# Side-chain swaps in a nanobody against a thioredoxin family protein

The target was a thioredoxin family protein: MHNDSIYNDKICDESTYSTYIHQNGMHHNDIKVLRDHIILANPNLGTAENTDKWWLLGTSGCHLCDIAEQIIMQFQAVQPITYKNVDIADFDESLMMAFATTIPVILTPSKRLNYPFSVMDLQQLLT

The starting nanobody, numbered sequentially along its chain, was: EVQLVESGGGLVQPGGSLTLSCAASGFTVSTHLMAWYRQAPGKKRELVAGIITSGRTFYMDSVKGRFTISRDNAKNSVYLQMNSLRAEDTAVYYCATLTPGDYDYSGEPLLLWGQGTLVTVSS

Folding the sequences together gives this model.
């Protein structure tokens, strides 16, 4: 997904995306491994209720996270996806370094999409 | 207009301390992720520390136990207390936050940076 990298002059290439994903060296398996790591920090995400949902990684009081959630809700009007808000405040230090500067982030069971995104970008997550 | 102004940099000996300040205007620090980055000569900019809206903090490994990020909501400011400074901490330090909306050319959020403040650790 093209939004996984930060390429503006201010935050390009040293982002937590590259650092965290590099530890495992895999694309699809990277997402599964990453979600498994998050489940260790938040075990209720591993239940049948939550494992097939989209996870919206964010935190309360986050302005961009509120915007991202509104976009997802607009998408839900036309596609029957479900999502779970996942608060990164509960993450261990390594997960915080990996995600905090890129939230809001959508993790599906197989894909990652960093904000910003449009409804059309969400459509691509279904393919 | 949104602005971040860093201050407090200077020359310090190894083992010394400095406090960096970041004054924000045009937005409220308590509703945004705030972070410190640094860039040493010849190196790329790296995340040093951050604080999220709940007040939870996080740090890169090499500064844990030595640096403390904090937030003063009444002064709309963020600070970085740097103790036990080492030569490898020499860098320009930048205060940063994520900006909303319209600056997104490829779908990526823009980090807003201040002008930076130079910290030199030298004997």
């Amino acid at each position: 997904m093209h939004n996984d990298s930060i390429y503006n002059d201010k935050i390009c290439d040293e982002s937590t995306y590259s650092t965290y994903i590099h530890q495992n060296g895999m694309h699809h398996n990277d997402i599964k491994v990453l979600r498994d790591h998050i489940i260790l920090a938040n075990p209720n995400l591993g239940t049948a209720e939550n494992t097939d949902k989209w996870w919206l990684l964010g935190t309360s009081g986050c302005h961009l996270c509120d915007i991202a959630e509104q976009i997802i809700m607009q998408f839900q009007a036309v596609q029957p996806i479900t999502y779970k808000n996942v608060d990164i405040a509960d993450f261990d230090e390594s997960l915080m370094m990996a995600f905090a500067t890129t939230i809001p982030v959508i993790l599906t069971p197989s894909k990652r999409l960093n904000y910003p995104f449009s409804v059309m970008d969400l459509q691509q997550l279904l393919t | 207009e949104v602005q971040l102004v860093e201050s407090g940099g200077g020359l310090v000996q190894p083992g010394g301390s400095l406090t960096l300040s970041c004054a924000a205007s045009g937005f409220t620090v308590s509703t945004h992720l705030m972070a410190w980055y640094r860039q040493a000569p010849g190196k790329k900019r790296e995340l040093v520390a951050g604080i999220i809206t709940s007040g939870r903090t996080f740090y890169m490994d090499s500064v844990k136990g030595r640096f403390t990020i904090s937030r003063d909501n009444a002064k709309n400011s963020v600070y970085l207390q740097m103790n036990s400074l080492r030569a490898e901490d020499t860098a320009v330090y930048y205060c940063a936050t994520l900006t909303p909306g319209d600056y997104d050319y490829s779908g990526e959020p823009l980090l807003l940076w201040g002008q930076g403040t130079l910290v030199t650790v030298s004997s």

All structures and binding changes described here were computed predictions, not laboratory observations.

## 1. L33->I and S54->K

With L33->I and S54->K, the binder likely ranked above the starting sequence. In CDR1, L33 had rested against target A100 and T101, whereas I33 met A100 and I103. In CDR2, S54 had only grazed target A89, but the longer, positive K54 formed a salt bridge with target D87.

The binder also shifted, letting its framework Y37 hydrogen-bond to target T101. Better hydrophobic fit and charge pairing may both have helped. This variant became the parent sequence, the base for further swaps.

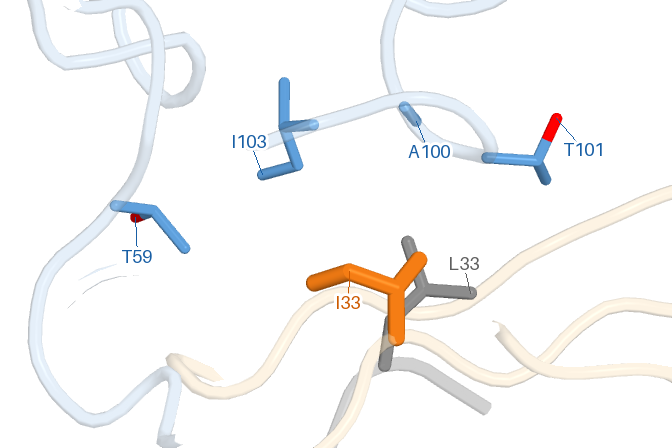
L33->I, with the old side chain in gray, the new one in orange, and target T59, A100, T101 and I103 in blue. Throughout, dashed lines are the polar contacts of just the one model drawn; a bond that most other predictions lack is treated as absent in the text.

## 2. Y103->F and Y105->W

The thing to know about Y103->F and Y105->W is that they probably weakened the predicted interaction. In CDR3, F103 found target P116 where tyrosine had lacked a stable partner, but W105 lost the packing of Y105 against target I71 and S118. The larger ring may have fitted poorly there. The parent sequence was kept.

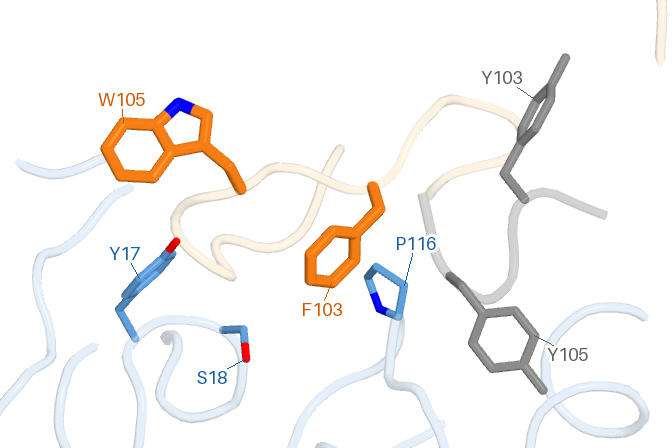
Y105->W and Y103->F with target Y17, S18 and P116, the old binder overlaid on the new pose.

## 3. I33->L, L98->I and Y105->D

The modeled complex suggested that I33->L, L98->I and Y105->D loosened binding relative to the parent sequence. L33 still touched target A100 and I103, and I98 in CDR3 added target T101 to its contacts with L64 and T102. The short, charged D105, however, gave up target I71 and S118. That loss may have mattered, though the swaps could not be judged separately. None was retained.

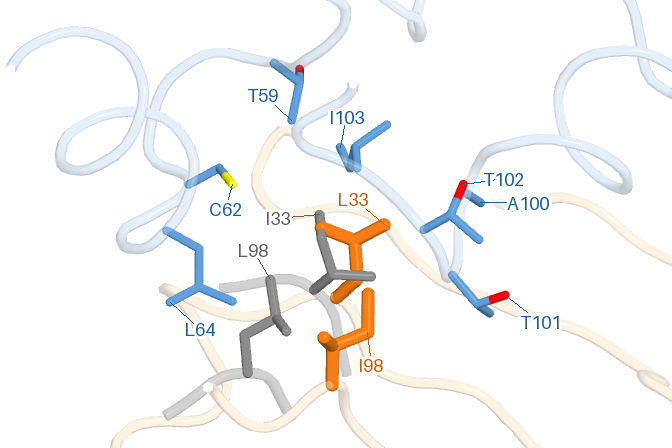
L98->I and I33->L among target L64, A100, T101, T102 and I103.

## 4. S30->Y and Y103->H

With S30->Y and Y103->H, the binder likely fell below the parent sequence. Position 30 in CDR1 only brushed target G61 with either side chain, and neither Y103 nor H103 held a lasting contact. The binder moved somewhat, but the contacts did not explain the decline. Both swaps were dropped.

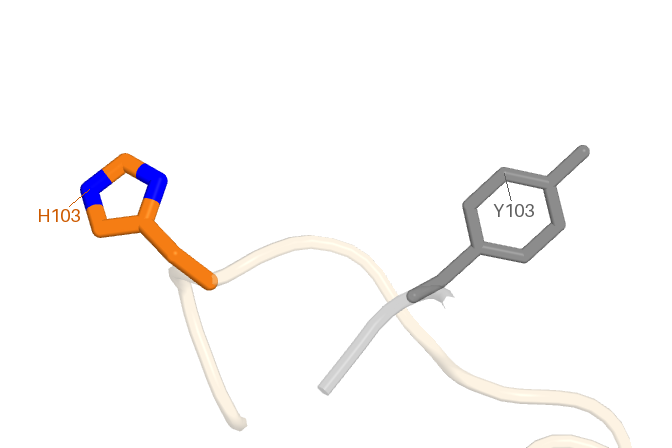
Y103->H, with the old binder overlaid on the new pose and no target residue near enough to draw.

## 5. H32->D and L98->T

The main point about H32->D and L98->T is that they weakened the computed interaction. H32 in CDR1 had lain against target H63, a contact that aspartate lost, and the neighboring backbone hydrogen bond from binder T31 to H63 went too. T98 traded target L64 and T102 for T101. Removing the histidine ring plausibly unseated CDR1, although it was not tested alone. The parent sequence stood.

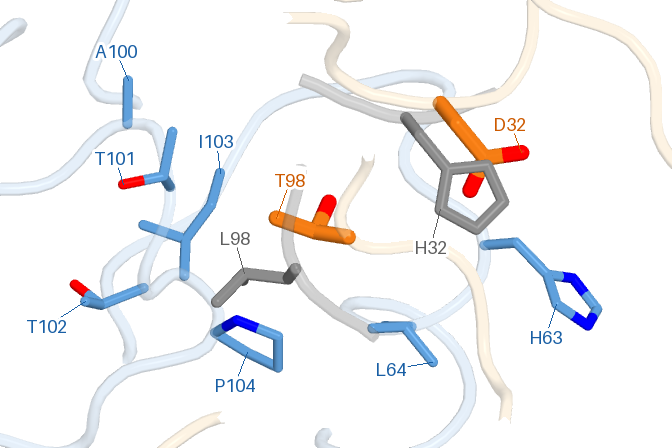
L98->T and H32->D near target H63, L64, T101 and T102.

## 6. I33->W, K54->N and L98->W

Modeling suggested that I33->W, K54->N and L98->W greatly loosened binding. The variant could not be placed reliably on the target, so its contacts were unknown. Two tryptophans may have overfilled the space around target A100, I103, L64 and T102, where I33 and L98 had sat, and neutral asparagine could not keep the salt bridge to target D87. The variant was discarded.

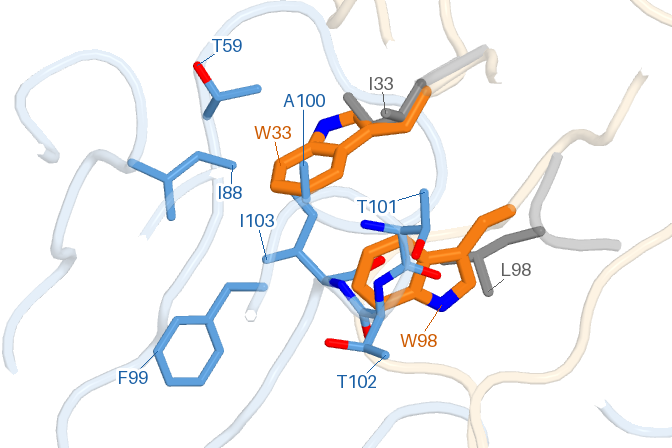
I33->W and L98->W overlaid on the earlier pose, beside target T59, I88 and F99 through I103.

## 7. I33->L

With I33->L alone, the binder likely ranked below the parent sequence. Leucine touched target A100 and T101 instead of A100 and I103, and binder F58 lost its contact with target E93. This reversal isolated one of the swaps from variant 1. Isoleucine and leucine are equal in size, so the preference probably reflected shape, with isoleucine branching closer to the backbone. I33 stayed.

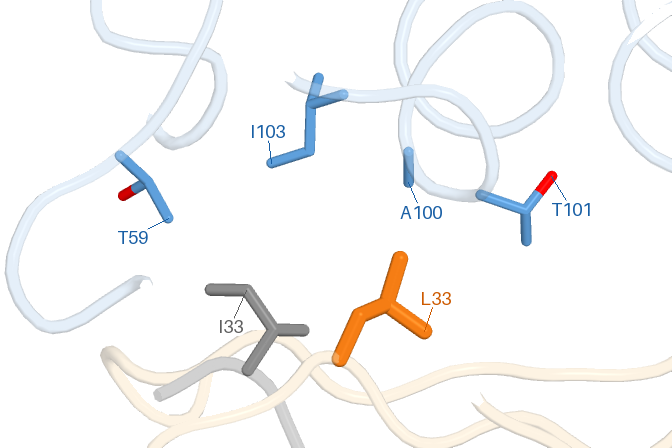
I33->L beside target T59, A100, T101 and I103.

## 8. Y59->F

The thing to know about Y59->F is that it strengthened the predicted interaction. This CDR2 residue hydrogen-bonded to target E93 through its backbone, so removing the side-chain hydroxyl left the bond intact. The unchanged contacts offered no reason for the gain. The variant became the parent sequence.

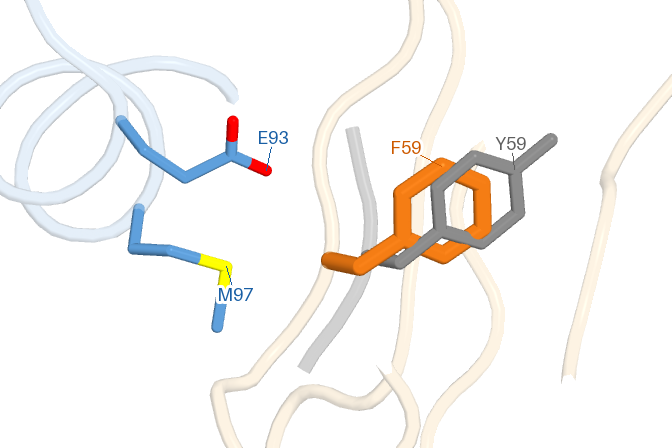
Y59->F next to target E93 and M97.

## 9. F59->Y, P100->D and S106->P

The modeled complex suggested that F59->Y, P100->D and S106->P tightened binding over the parent sequence. Y59 kept the backbone bond to target E93. In CDR3, P100 had leaned on target L64, while D100 only skimmed that area. P106 settled against target D121, where serine had made no consistent contact.

As the binder shifted, its K54 hydrogen-bonded to target S60, and its Y103 bonded to target Y115 and touched F117. Proline restricts the backbone, so relocating it may have reshaped CDR3 favorably. All three swaps were carried forward, including the return to tyrosine.

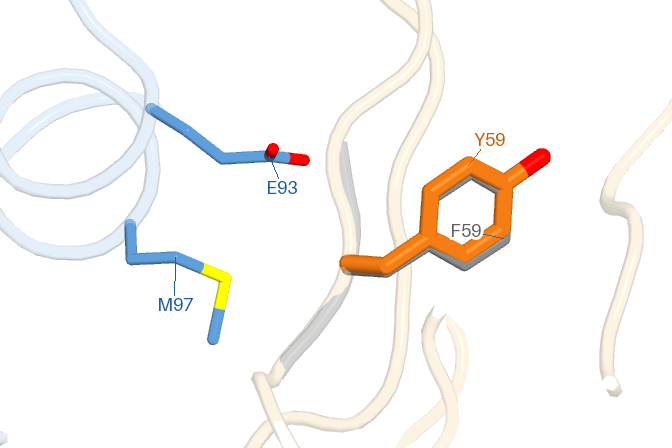
F59->Y with target E93 and M97, the old binder overlaid on the new pose.

## 10. G101->N, D102->Y and L111->N

With G101->N, D102->Y and L111->N, the binder likely ranked far below the parent sequence. In CDR3, Y102 made fuller contact with target P116 than aspartate had, but N101 lost glycine's light touch there, and N111 lost a backbone hydrogen bond to target I11. The bonds from binder Y37 to target T101 and from binder K54 to target S60 also vanished. The loop may have needed glycine's flexibility, but no swap was isolated. None was kept.

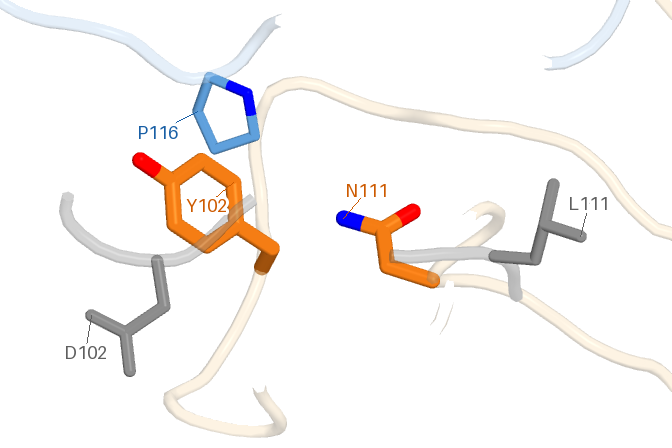
L111->N and D102->Y with target P116, the old binder overlaid on the new pose.

## 11. F58->M

What mattered about F58->M was that it sharply weakened the computed interaction. F58 in CDR2 had covered M96, M97 and A100 on a target helix. With methionine, the binder adopted a different pose, placing M58 against target I39, L40 and P43. A flexible hydrophobic chain apparently could not replace the broad, rigid ring on that helix. F58 was retained.

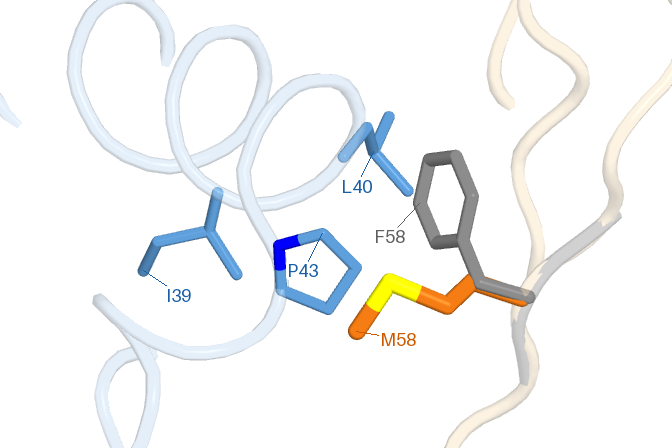
F58->M with target I39, L40 and P43, the old binder overlaid on the new pose.

## 12. I33->L, L98->I and D102->Y

The modeled complex indicated that I33->L, L98->I and D102->Y loosened binding. L33 exchanged target C62 and I103 for T101, I98 exchanged target T102 for I11 and T101, and Y102 lost aspartate's faint contact with target P116. Binder K54 regained its salt bridge to target D87, but the hydrogen bonds to target S60 and T101 broke. Since I33->L had been unfavorable alone, it probably contributed here. The parent sequence was unchanged.

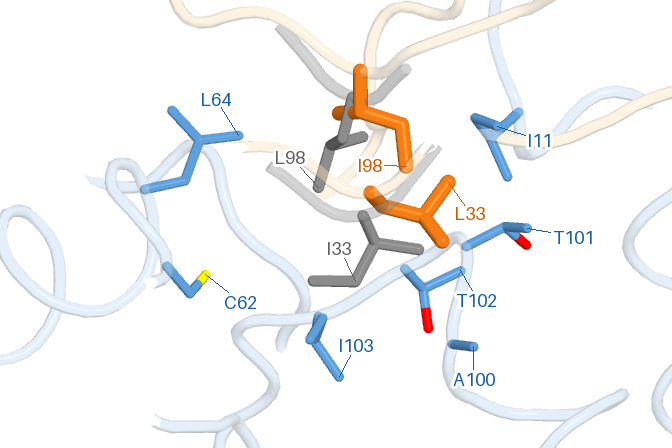
L98->I and I33->L among target I11, C62, L64 and A100 through I103.

## 13. R56->Y, P109->L and L110->F

With R56->Y, P109->L and L110->F, the binder likely dropped far below the parent sequence. R56 in CDR2 had hydrogen-bonded to the backbone of target A89 and F91 while lying against M96. In CDR3, P109 had contacted target Y20, T102 and N114, and L110 had met target I11 and C12.

The variant docked differently, with Y56 on target C12, T16, Y17 and Y20, L109 backbone-bonded to target G46, and F110 unengaged. Tyrosine cannot reproduce arginine's array of hydrogen-bond donors, which was one possible cause. The swaps were set aside.

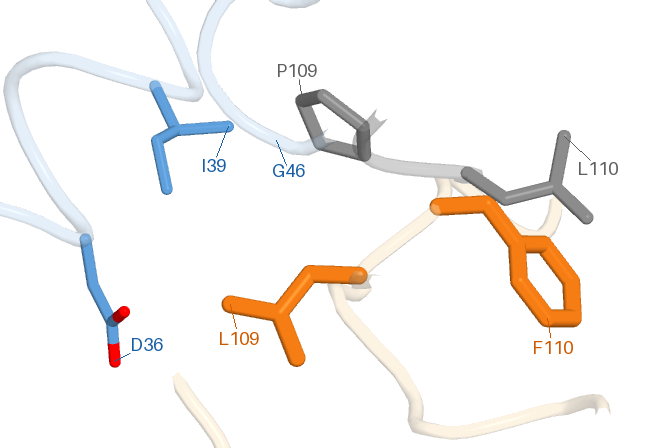
P109->L and L110->F with target D36, I39 and G46, the old binder overlaid on the new pose.

## 14. I33->P, I52->V and G107->S

The key fact about I33->P, I52->V and G107->S is that they severely weakened the predicted interaction. No dependable complex emerged. In the parent sequence, I33 had touched target C62, A100 and I103, I52 in CDR2 had touched target A89 and M96, and G107 in CDR3 had made backbone bonds to target N114 and P116. Proline might have distorted CDR1, valine shortened a hydrophobic contact, or serine crowded a close backbone approach. None went forward.

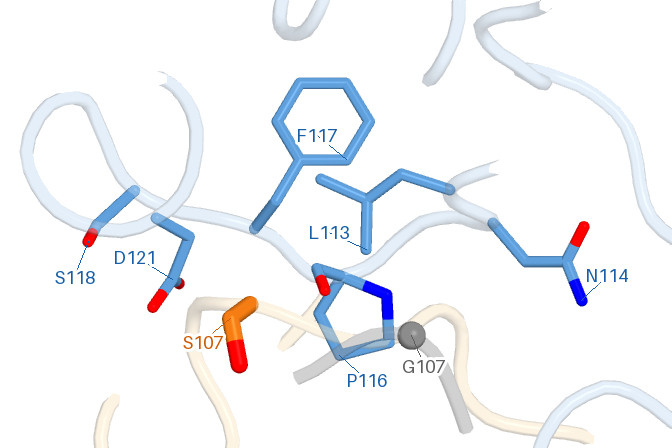
G107->S overlaid on the earlier pose, near target L113, N114, P116 and D121.

## 15. T53->L, Y59->F and P109->Y

The modeled complex suggested that T53->L, Y59->F and P109->Y made binding much looser. In CDR2, L53 still touched target G61 and C62 but lost threonine's hydrogen bond to the target S60 backbone. Y109 left target Y20, T102 and N114 and scarcely reached D9, while binder Y103 lost its bond to target Y115. F59 kept its bond to target E93 and had helped earlier, making the other swaps likelier causes. The parent sequence remained.

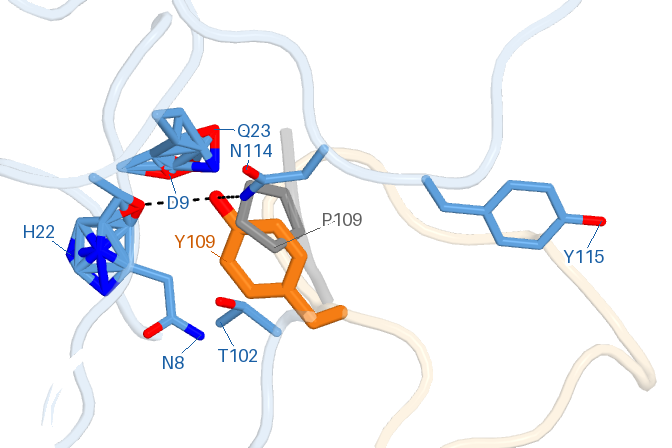
P109->Y with target N8, D9, T102, N114 and Y115.

## 16. L98->S, T99->Y and L111->N

With L98->S, T99->Y and L111->N, all in CDR3, the binder likely ranked above the parent sequence. L98 had nestled against target L64 and T102, whereas S98 only grazed L64 and T101. Y99 kept just L64 from threonine's light target contacts, and N111 lost the backbone bond to target I11.

The binder shifted, bringing its F58 onto target T101 and its D100 onto target I67, although its I33 and Y103 each lost contacts. Reseating may have outweighed the losses, but the contacts did not clearly explain the gain. All three swaps were kept.

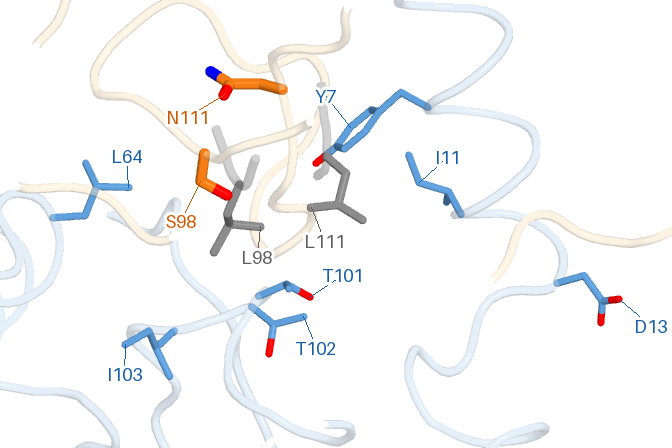
L98->S and L111->N with target I11, L64, T101 and T102.

## The resulting design

Variant 16 was the best overall and was predicted to bind far better than the start. It carried L33->I, S54->K, L98->S, T99->Y, P100->D, S106->P and L111->N.

Its sequence was: EVQLVESGGGLVQPGGSLTLSCAASGFTVSTHIMAWYRQAPGKKRELVAGIITKGRTFYMDSVKGRFTISRDNAKNSVYLQMNSLRAEDTAVYYCATSYDGDYDYPGEPLNLWGQGTLVTVSS

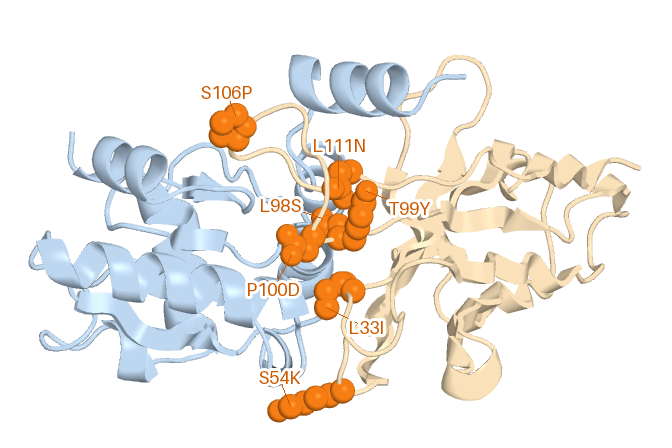
The whole final complex, with the target in pale blue, the binder in pale orange and side chains differing from the start as orange spheres.

## What this target wanted from a binder

The predictions favored an aromatic ring at binder position 58, over target M96, M97 and A100, and isoleucine at binder position 33, against target I103. Single swaps supported both choices. Phenylalanine at binder position 59 also helped alone, although the final design used tyrosine.

Evidence from combined swaps was less direct. It favored keeping binder H32 against target H63, hydrophobic I52 against target A89 and M96, and the hydrogen-bond donors T53 and R56 facing the target backbone. Binder K54 accompanied a gain, but its salt bridge did not persist. In CDR3, the predictions favored proline at 106 and 109 and glycine at 107, lying along target T102, N114, P116 and D121.

The binder swaps to avoid were methionine at 58, leucine at 33 and, more tentatively, tryptophans at 33 and 98 or larger residues at 107 and 109. Small polar residues at 98 and asparagine at 111 appeared in both gains and losses, so their predicted value could only be judged together with the accompanying swaps.